A phenylalanine is the most distinctive residue of the site examined here, a stretch of helices and neighboring loops on a VWFA domain-containing protein from Panagrolaimus. The binder was a 64-residue minibinder. All structures and changes in binding were predicted by computation, and none was checked experimentally.

Target sequence: MSTVTDMPYLPCQSWISFSYDDSYALENANYRAQMSFISSAITNINYPDRLRVNGVFTNVASFNSHQTISQMQAEIISVQQTAISYSLLQEFGNLLTDVKTIENNQNWTIGALIFISDTSDSALANANIFFSQLPPSVKITFVLLGPTTESTKLTQFSTNFIYWKDFSQPQPDSWDTLSYAAFGCQQ

Starting binder: MKKRTLTVGSVPAENVAEIIAAADRFFDARDALPPEIKPRITSSRVRYDPETGRYSFIIEYEED

Each mutant was made from, and compared with, the best design up to that point, called the parent sequence.

Y55F, in the binder's third strand, was favored by the calculation. The starting design had no reliable docked position, whereas the mutant settled with F55 against target L89 and F130. Removing the hydroxyl probably suited the ring to these nonpolar neighbors. This became the parent sequence.

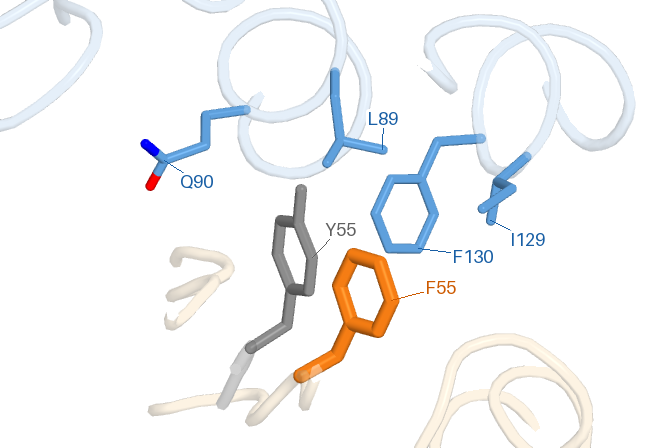
Y55F beside target L89, Q90, I129 and F130, with the old side chain gray, the new one orange and target residues blue. Throughout, dashed lines are the polar contacts of just the one model drawn; the text counts only contacts that most of the models share.

With R30H/R45S, predicted binding was much weaker, and the model could no longer place the binder with confidence. R30, in the binder's first helix, had hydrogen-bonded to the backbone of target T101, while R45 in the second strand had a backbone hydrogen bond to target T97. Both replacements were shorter and gave up a dependable positive charge.

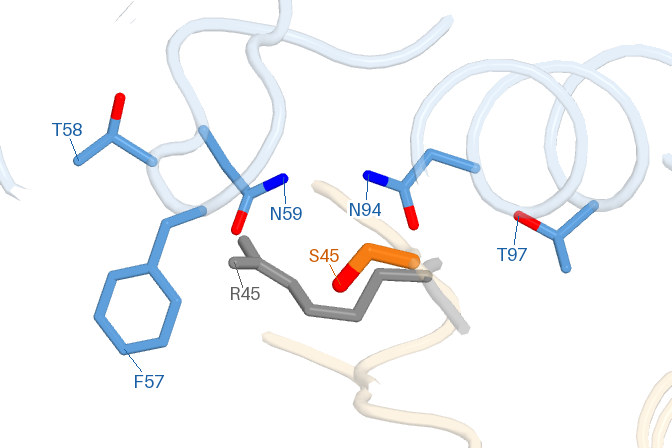
R45S with target F57, T58, N59, N94 and T97.

Y48N left predicted affinity essentially unchanged and was not kept. This second-strand residue lost its packing on target Q90, but binder V46 gained a backbone hydrogen bond to Q90 and binder I20 met target L96, which may have compensated.

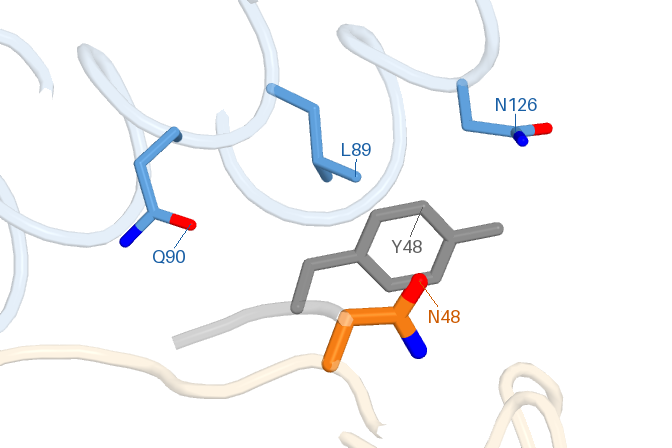
Y48N with target L89, Q90 and N126.

V16I was likewise neutral in the calculation, so the parent sequence stayed. Either side chain at this first-helix position lay against target I129 and F130, suggesting room for an extra methylene but little benefit from it. Binder R40 also gained a hydrogen bond to target H66.

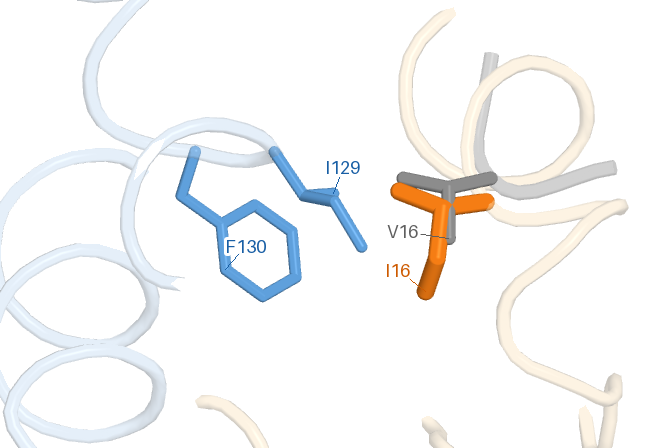
V16I with target I129 and F130.

R30M/K38R/V46A was inferior by the score and gave no dependable docking. Besides R30's hold on target T101, the parent sequence had a salt bridge from binder loop residue K38 to target E103, and binder V46 packed on target G93 and F130. Arginine preserved the charge at 38, so the lost charge at 30 or lost bulk at 46 seemed likelier causes.

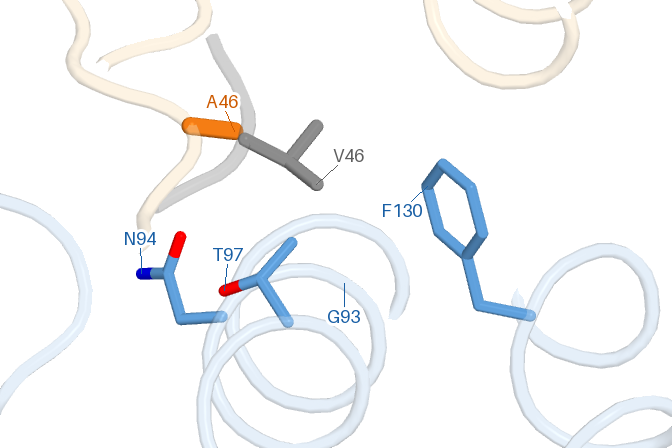
V46A with target G93, N94, T97 and F130.

A13S/R40Q/F55V produced a predicted gain and became the parent sequence. The binder shifted, and its loop residue S13 rested on target I129, which alanine had only grazed. Q40, in the second strand, gave up arginine's contacts with target S65 and H66, and V55 kept target F130 but not L89. Binder V16 moved from F130 to target Q133, and binder Y48 reached target N126. The benefit may have come from the new seating as a whole.

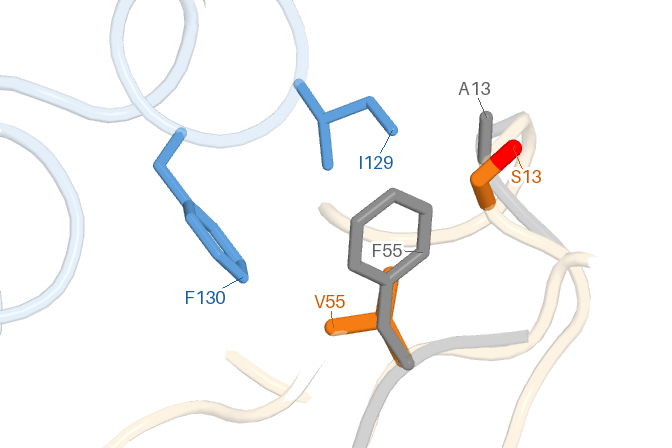
F55V and A13S with target I129 and F130, the old binder laid onto the new pose.

Predicted affinity decreased sharply for V16I/Y48R, which had no convincing bound arrangement. Binder V16 had touched target Q133, and Y48 now lay among target L89, N126, I129 and F130. A charged arginine in that largely nonpolar patch was the likelier problem, although the earlier tolerance of V16I was seen before the binder shifted.

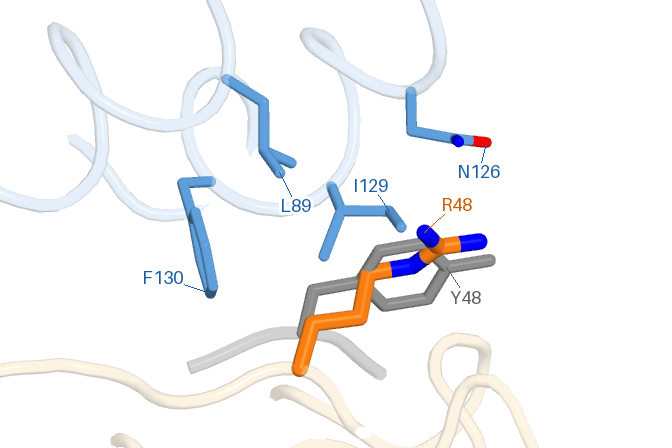
Y48R laid onto the earlier design's pose, with target L89, N126, I129 and F130.

V16A/R47K was strongly disfavored by the calculation, and its placement was also uncertain. Alanine shortened the side chain that had met target Q133, while lysine replaced a second-strand arginine that only brushed target F130. Position 16 may need at least valine's bulk, but the two mutations were not separated.

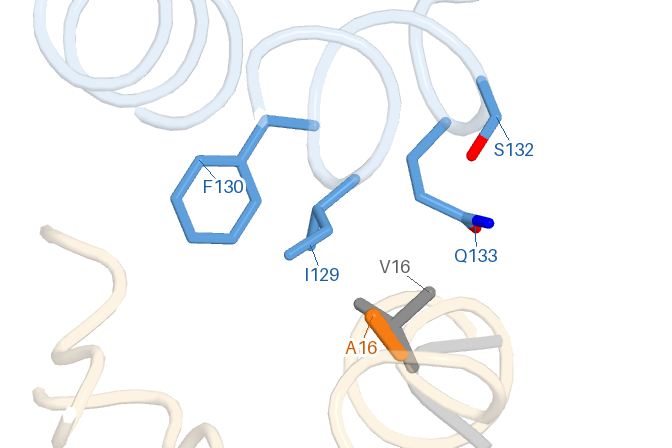
V16A laid onto the earlier design's pose, with target I129, F130, S132 and Q133.

For A23M/Q40H, predicted binding was stronger, and both mutations were carried forward. Binder A23, in the first helix, had made no lasting contact, whereas methionine reached target T97 and K100. Its flexible, nonpolar chain plausibly suited the threonine methyl and the lysine's hydrocarbon stem. Neither residue at binder position 40 engaged the target steadily, though a contribution from histidine could not be excluded.

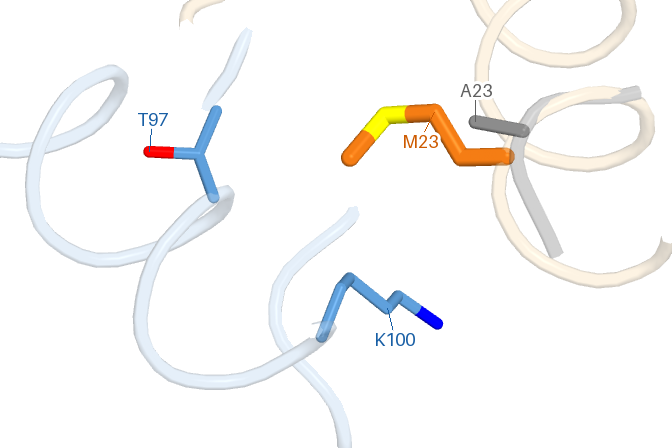
A23M with target T97 and K100.

I20L/V55F led to a predicted loss. In the binder's first helix, position 20 traded target L96 for F130 while keeping Q133. F55 regained target L89 as binder Y48 lost it. Since phenylalanine at 55 had helped before, the altered branching of leucine was a reasonable suspect.

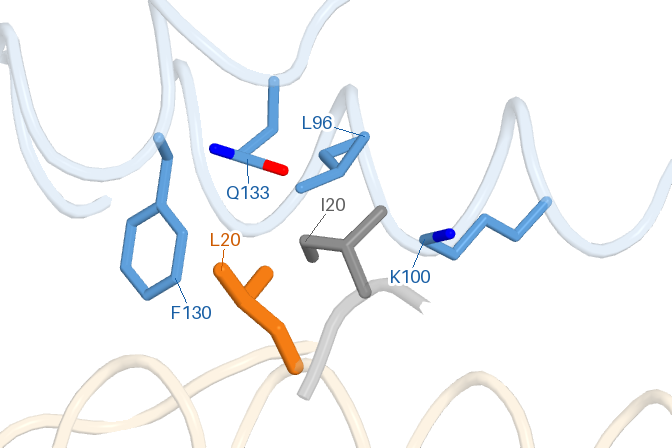
I20L with target L96, K100, F130 and Q133.

M23Y/R30Y was far inferior by the score, with no well-defined complex. Rigid aromatic rings replaced both the methionine on target T97 and K100 and the arginine that bonded to target T101 and lay against E103. Crowding at 23, loss of charge at 30, or both could have been responsible.

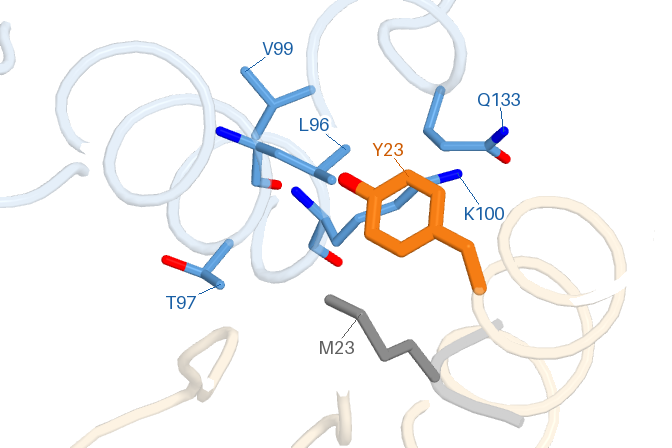
M23Y laid onto the earlier design's pose, with target L96, T97, V99, K100 and Q133.

S10T was disfavored by the calculation. Neither serine nor threonine in this binder loop made a steady contact with the target, so the interface offered no explanation.

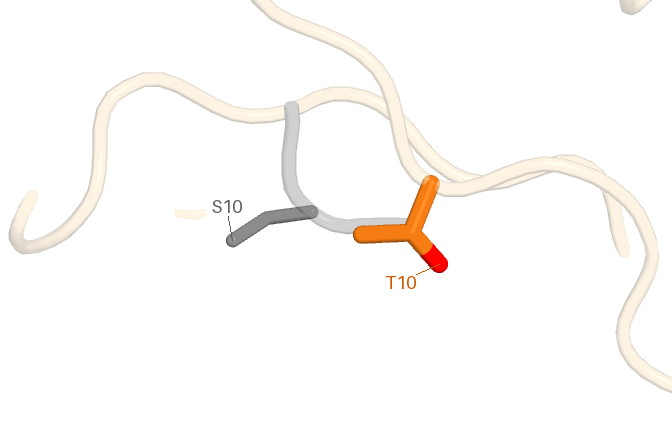
S10T, the old binder laid onto the new pose, with no target residue near enough to draw.

A large predicted loss followed A17G/R30Q. Binder Q30 kept neither arginine's hydrogen bond to target T101 nor its contact with E103. Binder position 17 only skimmed the target before and after, but glycine may have loosened the first helix. Binder I20 and M23 gained target F130, while Y48 lost target L89 and V55 lost F130.

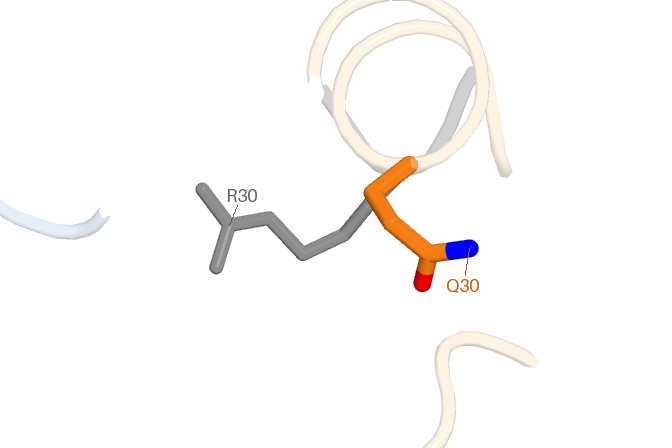
R30Q, the old binder laid onto the new pose, with no target residue within drawing range.

D28L/R30K/Y48I made predicted binding much weaker. Binder K30 kept the charge, yet scarcely reached target E103 and lost the bond to T101, hinting that arginine's length and guanidinium group mattered. Binder I48 met target L89 and Q90 but left N126, I129 and F130. Position 28, in the first helix, had no steady target contact in either form.

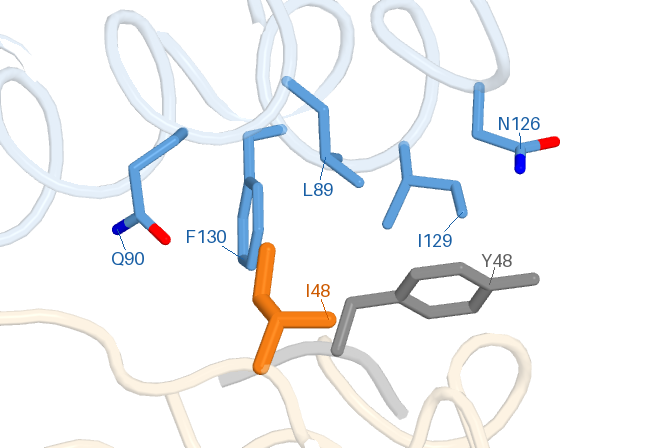
Y48I with target L89, Q90, N126, I129 and F130.

Predicted affinity increased with V55F/F57L, which became the parent sequence. The binder shifted again, with position 55 exchanging target F130 for L89. In the same strand, L57 packed on target T97, where the binder's phenylalanine had found no steady partner. Binder I20 and M23 closed on F130, and R30 added a hydrogen bond to the backbone of target K100. As V55F had accompanied a loss earlier, its value probably depended on its neighbors.

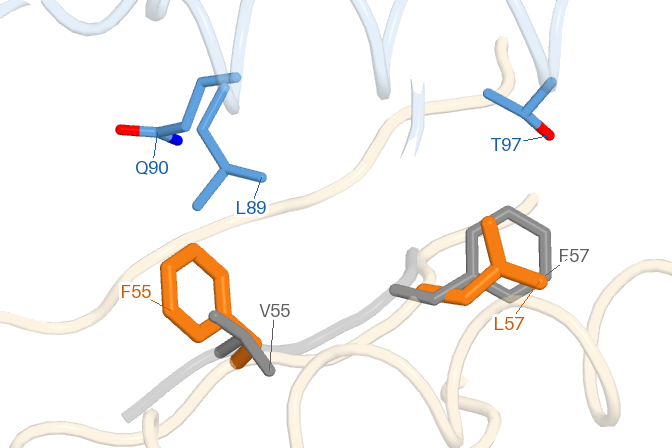
V55F and F57L with target L89, Q90 and T97, the old binder laid onto the new pose.

S13A/A21D/R45M was heavily disfavored by the calculation. Binder M45 packed on target N59 and N94 but could not retain arginine's hydrogen bond to N59, and binder I19 and M23 came off target F130. Positions 13 and 21 of the binder had no lasting contacts either way, so the changes around 45 and F130 were the more visible explanations.

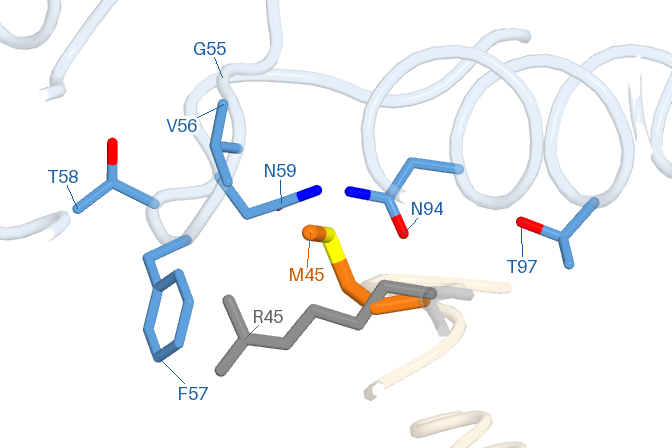
R45M with target G55, V56, F57, T58, N59, N94 and T97.

N15K/I20L also brought a large predicted loss. Binder loop position 15 never held the target, and L20 touched target F130 and Q133 just as isoleucine had. Elsewhere, binder V46 lost its backbone hydrogen bond to target Q90 and L57 left target T97. Leucine may have subtly reseated the binder, although it was never tested alone.

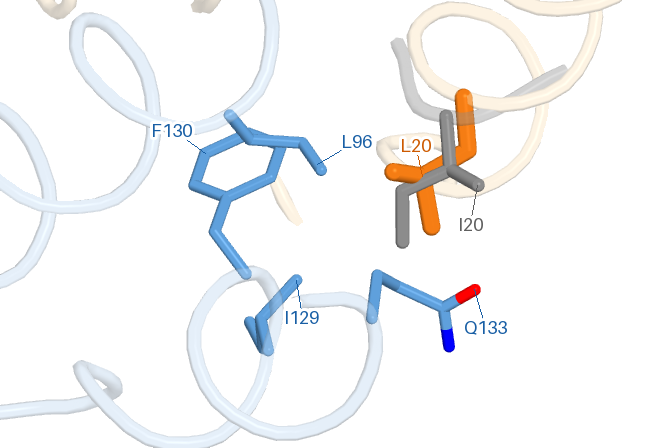
I20L with target L96, I129, F130 and Q133.

The best design overall was the V55F/F57L mutant, which differed from the start by A13S/A23M/R40H/Y55F/F57L. It was far superior to the start by the score, and its interface was modelled with confidence.

Final binder: MKKRTLTVGSVPSENVAEIIAAMDRFFDARDALPPEIKPHITSSRVRYDPETGRFSLIIEYEED

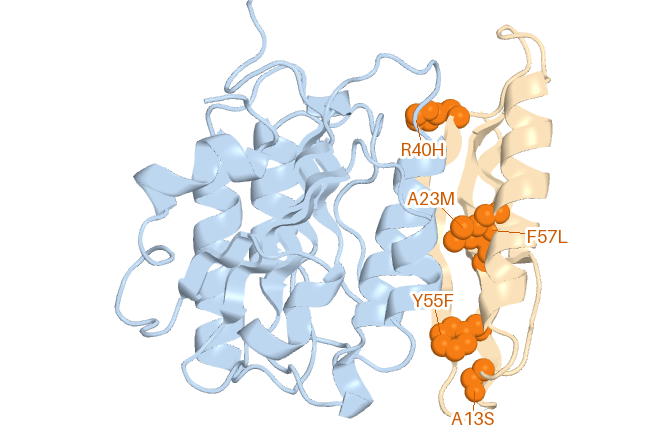
The final complex, with the target pale blue, the binder pale orange and side chains that differ from the start as orange spheres.

The predictions favored nonpolar cover for target F130, supplied by binder V16, I19, I20, M23 and V46. They favored a flexible methionine at 23 reaching target L96, T97 and K100, with binder F55 on target L89 and L57 on target T97. The binder's second strand added hydrogen bonds, from S44 to target T97, R45 to N59, H40 to the N64 backbone, and the V46 backbone to Q90 and N94. Complementary charges completed the interface: binder D24 paired with target K100, and binder R30 and K38 with target E103. R30 also bonded to the backbone of K100 and T101.

Every mutant that replaced binder R30 or R45, or put leucine at 20, was disfavored, though each carried other mutations too. With that caveat, the predictions favored keeping both arginines and I20, and avoiding alanine at 16 or 46, tyrosine at 23, glycine at 17 and a positive charge at 48. Tyrosine at 55 was disfavored relative to phenylalanine in a direct comparison.